The target is a DUF4872 domain-containing protein from Bacillota, possibly just one domain of it.

Target sequence: MRPPAQLLGINGITKFSREIIKWRAFDQKKLKTAGITNYFQISKDGGTGGGIFRKMYGEFLLEAEPILSKEELGEIGRQFINIAEAWDQLAELFWQLGSTGNQELLRSMSVEIARLGDLERIALERLQIVINA

Starting minibinder: EEEEEEEEEEVLEEEREVISILKSLIKEFKKILKKLGKRPGSKAYRMANGLEKEVDKIEKRLDDDDGDNGFLLLYYLSSIEKMLQFAIQLFQ

Structure prediction before any mutation:
């Protein structure tokens, strides 16, 4: 099997935590645009790539639990619902970045993105164990 | 300079691979939703269709070489690939 690409699985979120620091080289117009665009891509207001999908996925796992008689699916489903809240918090940071152009936000955003990647890795690893059982 | 060009080409290959995988997985996930009795207008179906549209937008941006916003979206979608794979495996 080929080594996985850095964008496959959750590696993309971790890579993004490092890549967002490079945004300090953007001029103010580009930085604000990047903030607002990403806000709309992951927020409840427009996007499907952030919290809304994780909430739907968590609810999917909660429904699957009684169907498949696997109690841990419910626990993992609740983990994803909590992860969705963390994505919503990240969306607010993107809104602040887009509204202010404040480069000082980038370090805290990088830390939050890395933490979110870890949360998703942990939940997915639990799910892998359930699938393999 | 040539090293920079090789890195850009490698990133493009990763993006194309993620796009191809996501398109296939979204299709299979919709089949699972149908098996579970979900309607095409349900929340889960709408999210799957919305994700499909986002992937199509990223694919178009890879062809245009205009801006980086589609590239950033790929990072948000990368873990969704695993979520879809596992949903499919749970019901196989």

Every structure and binding effect here is a computed estimate that would need confirming by experiment.

We begin with E14R/F29V/L90V. The binder's Glu14 only grazes target Ala5, its Phe29 rests on target Phe60, and its Leu90 sits against target Leu68, Leu73 and Ile131. Modeling suggests that the binder loses a great deal of affinity. Arg14 finds no lasting partner, Val29 falls short of Phe60, and Val90 lets go of Leu68. Shrinking two hydrophobic side chains probably leaves gaps, though we can't apportion the blame.

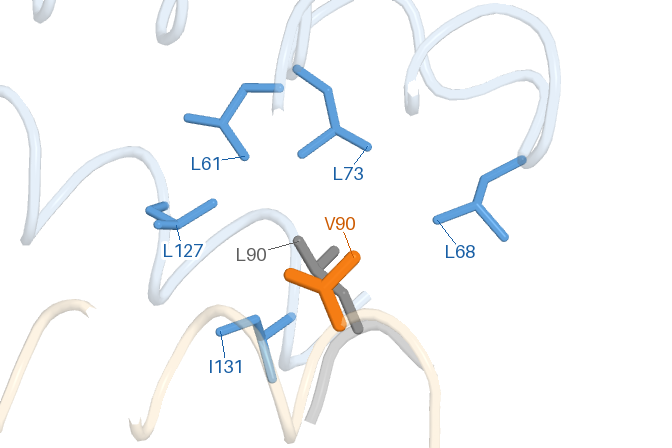
L90V beside target Leu68, Leu73 and Ile131, with the old side chain in gray, the new one in orange and target residues in blue. Throughout, dashed lines are the polar contacts of just the one model drawn; the discussion ignores those that don't recur across predictions.

The starting design remains the incumbent, our best so far, and receives L51M/L73F/L84A. Binder Leu51 leans on target Phe53, Leu84 brushes the same ring, and the binder's Leu73 has no regular contact. Honestly, this prediction looks like a step backward. Met51 adds target Thr48 and Ile52, and the binder's Phe73 reaches target Gln41, while Ala84 drops out of touch. Those contacts don't readily explain the loss.

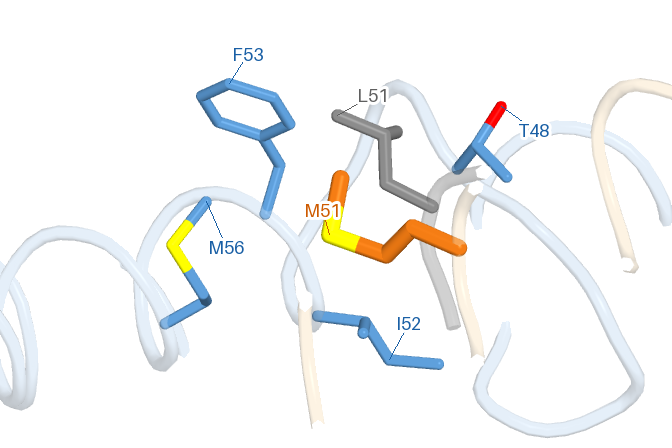
L51M near target Thr48, Ile52 and Phe53, with the old binder overlaid on the new pose.

Next is F29L/Y75F/F91H. Binder Phe29 and Phe91 both meet target Phe60, with Phe91 also covering Ala64 and Leu68. Binder Tyr75 lies along target Leu7, Gly12, Lys15 and Phe16. Predicted affinity turns out much lower. Leu29 misses the target, His91 keeps only Phe60, and Phe75 shifts toward target Ile13, Trp87 and Ile113. Thinner hydrophobic cover around Phe60 is a plausible cause.

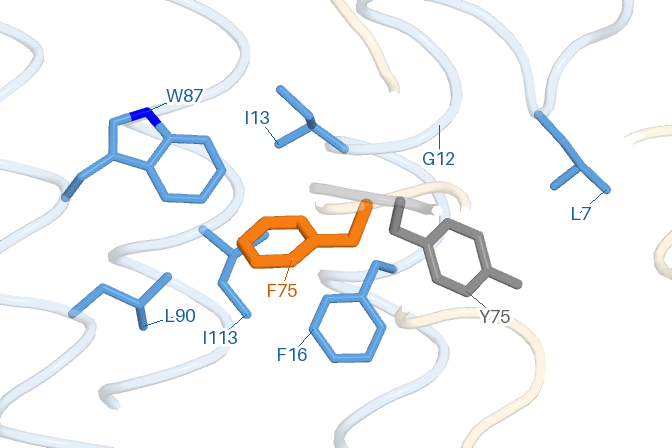
Y75F among target Leu7, Gly12, Ile13, Phe16 and Trp87.

Now take M47T/M83V/L90Q. Binder Met47 touches target Thr48, Ile52 and Met56, and Leu90 has its hydrophobic patch. Binder Met83 nestles among target Phe53, Arg54, Tyr57 and Phe80, with a backbone hydrogen bond to Tyr57. Modeling points to a steep loss of affinity. No reliable bound arrangement emerges, so we have no new contacts to read. Shorter or more polar side chains may simply remove too much greasy surface.

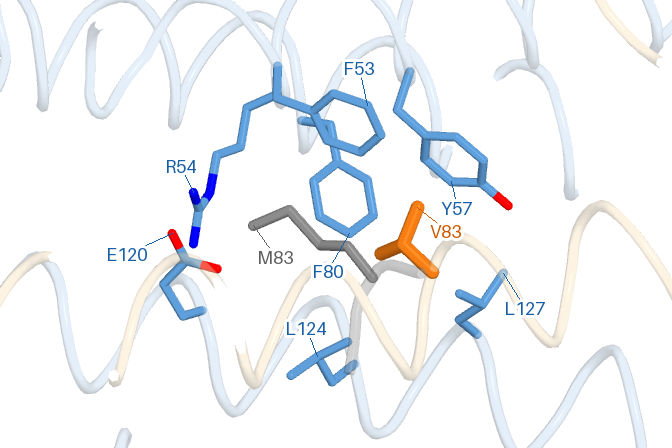
M83V with target Phe53, Arg54, Tyr57 and Phe80.

Consider N69Y/Y76M/M83Y, which again replaces Met83 in its pocket. Binder Asn69, in a loop, touches target Thr37, while Tyr76 hydrogen-bonds to target Asn38 and contacts Ile42 and Trp87. This variant looks like a setback in the model. Tyr69 keeps Thr37, but Met76 cannot keep the Asn38 bond. Tyr83 hydrogen-bonds to target Arg54 and Glu120, while binder Ser79 loses its own bond to Glu120. The new bonds may merely displace a useful one.

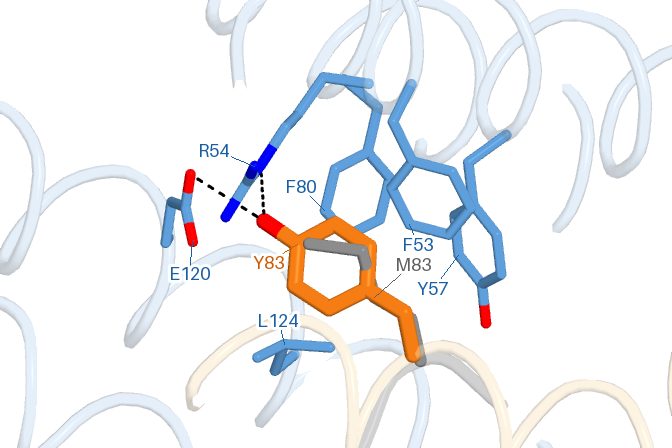
M83Y with target Phe53, Arg54, Tyr57 and Glu120.

In N69D/K82R/L90N, the binder residues replaced are Asn69 by target Thr37, Lys82 against target Leu124, and Leu90 on its patch. Computed affinity comes out far lower. Asp69 forms a salt bridge with target Lys30, and Arg82 hydrogen-bonds to target Gln128, but Asn90 retains only Leu68. The added polar contacts probably can't repay the lost hydrophobic ones.

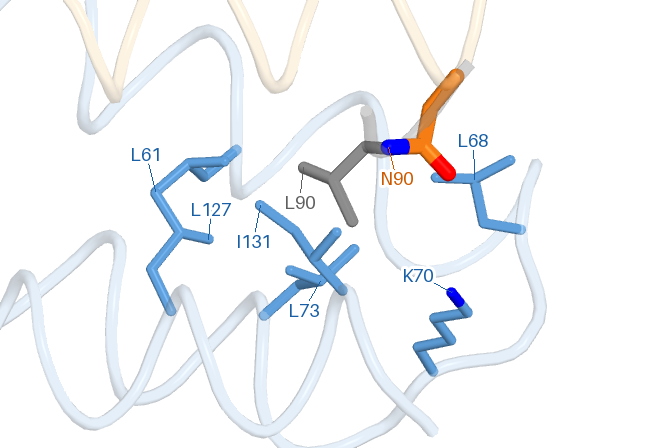
L90N near target Leu68, Leu73 and Ile131.

With F29L/M83K/A87S, we change binder Phe29 and Ala87, both against target Phe60, and Met83 in its pocket. The modeling suggests a sharp drop in affinity. Leu29 again loses contact, and Ser87 hydrogen-bonds to target Tyr57. Lys83 makes a salt bridge with target Glu120 but sits near the positive Arg54, and binder Ser79 loses its Glu120 bond. Burying a charge among aromatic rings is likely costly.

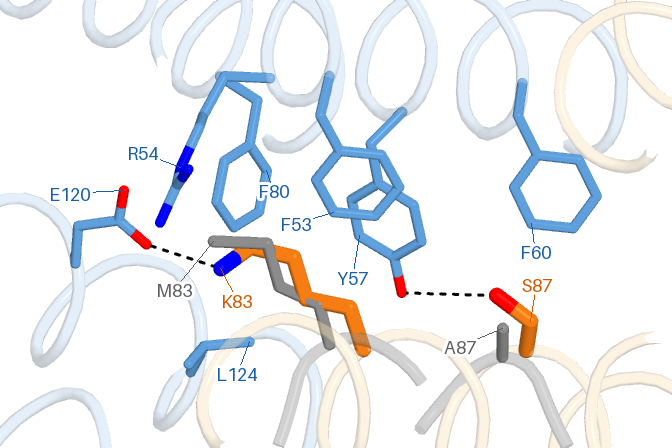
M83K and A87S with target Arg54, Tyr57, Phe60 and Glu120.

Then comes Y75T/E81Y/M83W. Binder Tyr75 spans the target from Leu7 to Phe16, Glu81 has no settled partner, and Met83 occupies its pocket. Frankly, the predicted result is a step down. Thr75 touches only target Gly12, Tyr81 bonds to the backbone of target Gln6, and Trp83 keeps the pocket contacts while adding Leu124. Losing the ring at 75 could matter, as could the bulk of tryptophan.

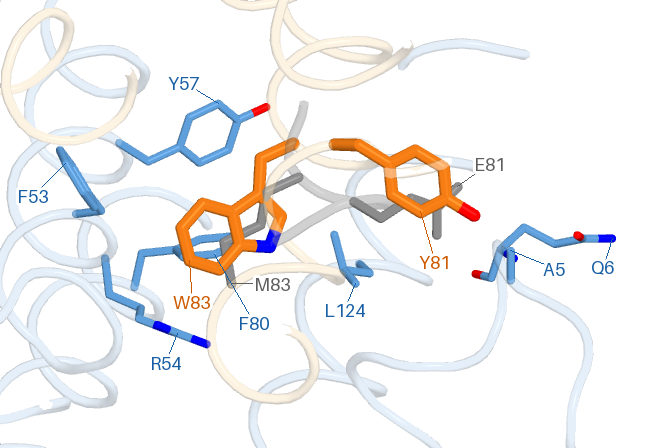
M83W and E81Y with target Gln6, Phe53, Tyr57 and Leu124.

Let's try E17W/S79H/M83F. Binder Glu17 has no steady contact, Ser79 hydrogen-bonds to target Arg54 and Glu120, and Met83 sits next door. Predicted affinity ends up much lower. Trp17 reaches target Arg2, and His79 keeps the Arg54 bond but not the Glu120 one. Phe83 leaves target Phe53, Arg54 and Phe80 for Leu61 and Leu127, while staying by Tyr57. Flexible methionine may fit this pocket better than a rigid ring.

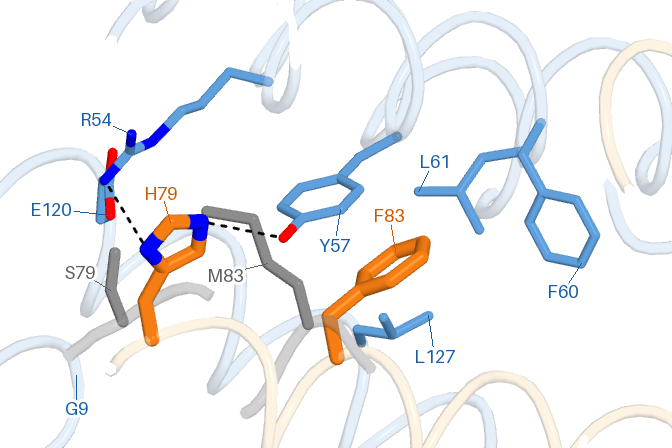
M83F and S79H with target Arg54, Tyr57, Leu61 and Glu120.

On to L36F/K43Q/L90K. Binder Leu36 skims target Phe60 and Ile67, Lys43 forms a salt bridge with target Glu59, and Leu90 covers its usual patch. Modeling suggests that much of the affinity is lost. The complex has no trustworthy geometry to inspect, but a charge on that hydrophobic patch is a reasonable suspect.

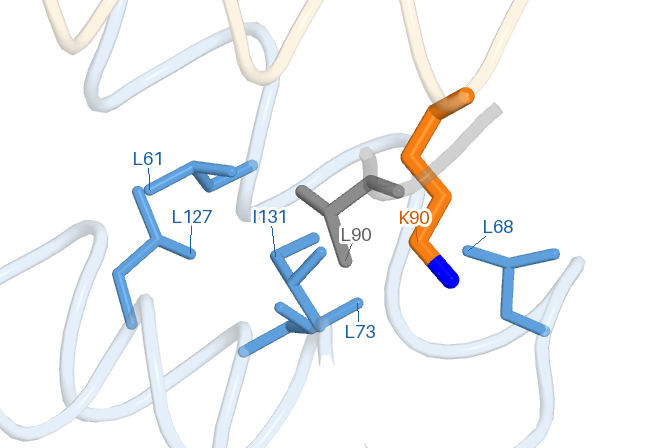
L90K near target Leu68, Leu73 and Ile131.

E17L/S79D/L90R changes the binder's unengaged Glu17, its Ser79 between target Arg54 and Glu120, and Leu90 once more. Honestly, the model makes this look like a step backward. Leu17 stays idle, Asp79 lands near the negative Glu120, and Arg90 leaves the patch to sit near the target's positive Lys70. Like-charge repulsion and lost packing probably both contribute.

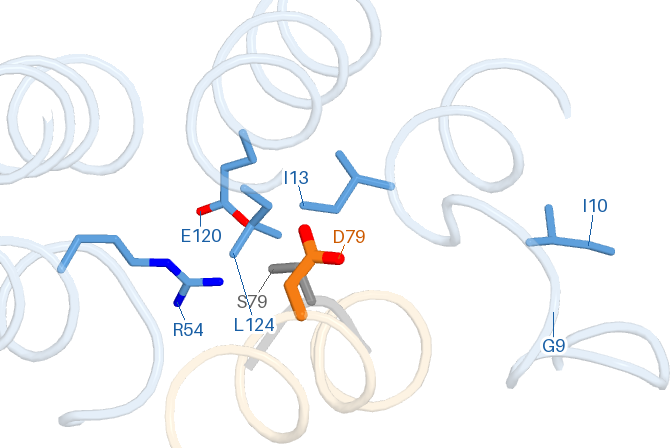
S79D with target Arg54, Glu120 and Leu124.

Now E14Q/E54Q/L74I, at binder residues that only graze the target's Ala5, Thr48 and Leu7, respectively. Computed affinity turns out essentially unchanged. Gln14 meets target Leu7, Ile74 loses touch, and Gln54 hydrogen-bonds to the backbone of target Gln41, Thr48 and Gly49. Such bonds may only replace ones made to water. We keep the starting design.

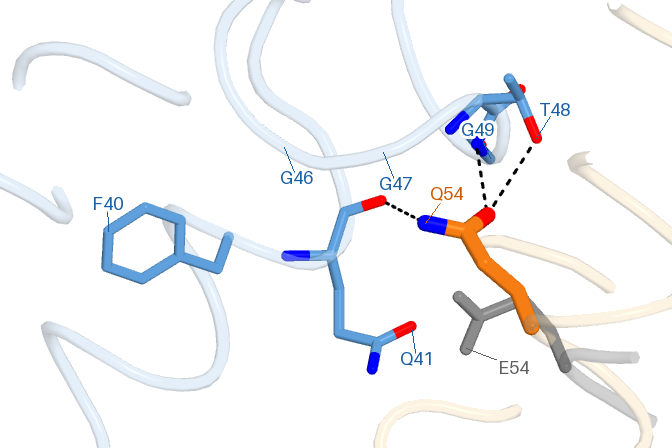
E54Q with target Gln41, Gly47, Thr48 and Gly49.

Next we have G50Q/D68S/Y75H. Binder Gly50 just reaches target Thr48, Asp68 just reaches target Lys30, and Tyr75 lies across Leu7, Gly12, Lys15 and Phe16. Modeling suggests that the binder gains affinity. Gln50 rests on Thr48 and hydrogen-bonds to the backbone of target Gly46, and binder Leu51 now meets Thr48 too. Ser68 is disengaged, and His75 keeps only Phe16. A better grip on the target's glycine-rich loop may be responsible, though no mutation is tested alone. This variant becomes the incumbent.

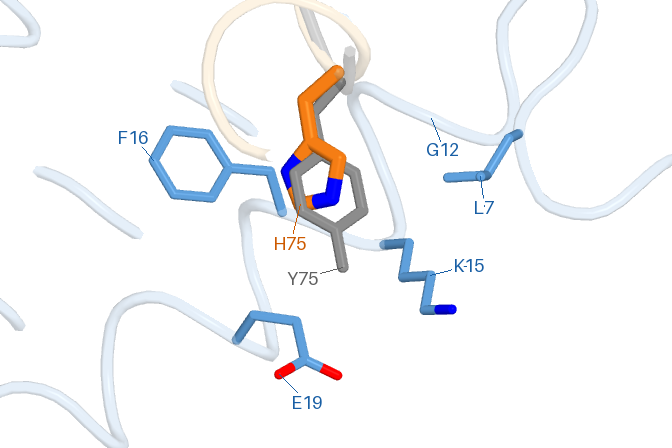
Y75H near target Leu7, Gly12, Lys15 and Phe16.

To that design we add K43M/F71Y/K82I. Binder Lys43 touches target Met56 and pairs with Glu59, but also lies near the positive Lys55. Binder Phe71 has no stable contact, and Lys82 leans on target Leu124. In the prediction, this looks like an improvement. The binder shifts, and Met43 lies against target Met56, Glu59 and Phe60, with a backbone hydrogen bond to Glu63. Tyr71 covers target Gly12, Lys15 and Phe16, much as Tyr75 once did, and Ile82 keeps Leu124. Binder Ala44 and Met47 gain Phe60 as Ile32 and Leu33 release it. Trading lysines for hydrophobic side chains plausibly suits these nonpolar surfaces, and all three mutations join the incumbent.

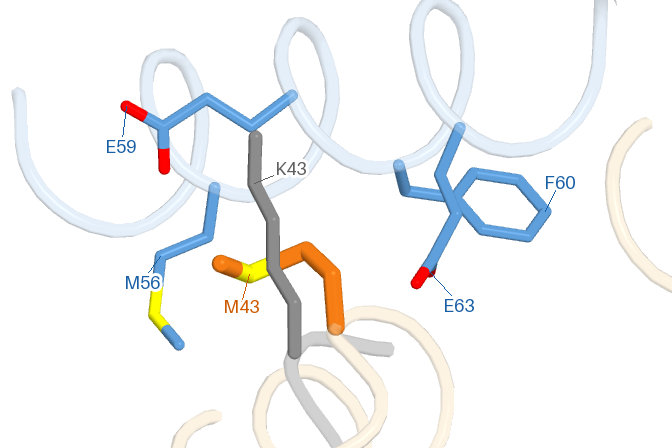
K43M with target Met56, Glu59, Phe60 and Glu63, the old binder overlaid on the new pose.

From there we try F29I/M47Y/L74T. Binder Phe29 touches target Phe60, Met47 now spans target Phe53, Met56, Tyr57 and Phe60, and Leu74 meets target Leu8 and Gly9. Predicted affinity falls a long way. Ile29 and Thr74 lose contact, while Tyr47 keeps only Met56 and Tyr57. Once again, uncovering Phe60 is a likely contributor.

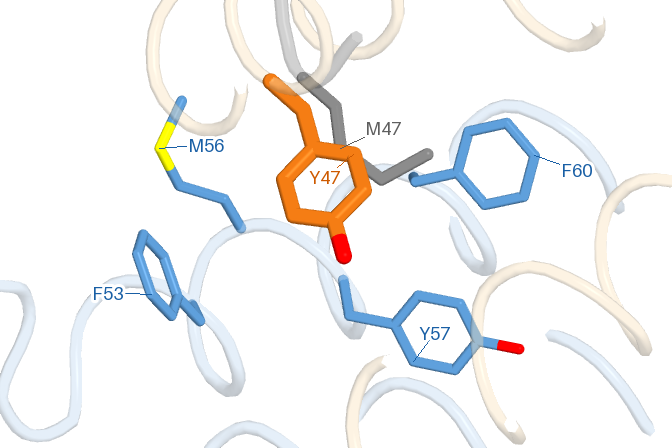
M47Y with target Phe53, Met56, Tyr57 and Phe60.

Take E54I/R61N/E81K. The incumbent's Glu54 rests on target Thr48, its Arg61 hydrogen-bonds to the backbone of target Gly46, and its Glu81 brushes target Gln6. Modeling suggests that affinity is about the same. Ile54 keeps Thr48, Asn61 only skims target Gly47, and Lys81 has no steady partner. These positions seem forgiving, and the incumbent stays.

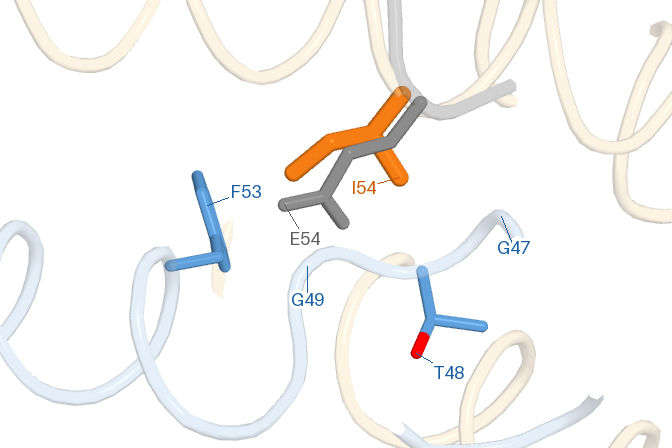
E54I with target Gly47, Thr48 and Gly49.

In I58T/N69M/S79F, binder Ile58 starts against target Thr48, Asn69 against target Asn38, and Ser79 hydrogen-bonded to target Glu120. Honestly, the prediction is a big step backward. Thr58 and Met69 make only glancing contact. Phe79 presses against target Ile10, Glu120 and Leu124 without the hydrogen bond, and binder Tyr76 loses a backbone bond to target Arg54. The ring probably crowds a small polar site.

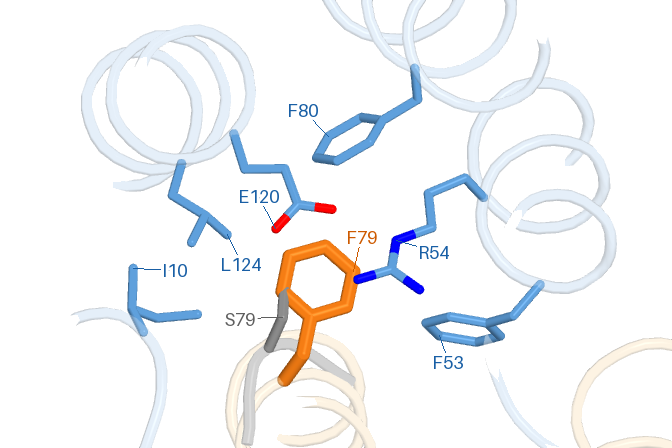
S79F with target Ile10, Arg54, Glu120 and Leu124.

The best design overall therefore carries K43M/G50Q/D68S/F71Y/Y75H/K82I. It is predicted to bind far better than the start, with a confidently modeled interface.

Final sequence: EEEEEEEEEEVLEEEREVISILKSLIKEFKKILKKLGKRPGSMAYRMANQLEKEVDKIEKRLDDDDGSNGYLLLHYLSSIEIMLQFAIQLFQ

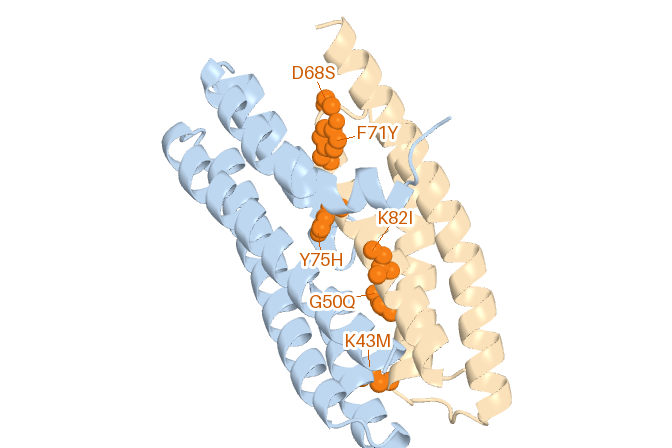
The final complex, with the target in pale blue, the binder in pale orange and side chains that differ from the start as orange spheres.

So what does this target want? The predictions favor a hydrophobic core built largely on the binder's third helix. That means flexible Met83 among target Phe53, Tyr57 and Phe80, Phe86 and Ile82 by target Leu124, and Leu90 against target Leu68, Leu73 and Ile131. Target Phe60 is best covered by the aromatic Phe29 and Phe91, the long Met43 and Met47, and the small Ala87.

Beside that core, they favor small, polar Ser79 bonding to target Glu120. In the final model, binder His75 also bonds to Glu120, Tyr71 lies over target Lys15 and Phe16, and Gln50 has moved to target Ile52 and Met56. Binder positions 14, 54, 61 and 81 appear tolerant.

The predictions argue against smaller aliphatic residues at 29, rings or charges at 79 and 83, and shorter or polar residues at 90. Because mutations always came in groups, these are trends, but extra polar contacts repeatedly fail to make up for a disturbed hydrophobic core.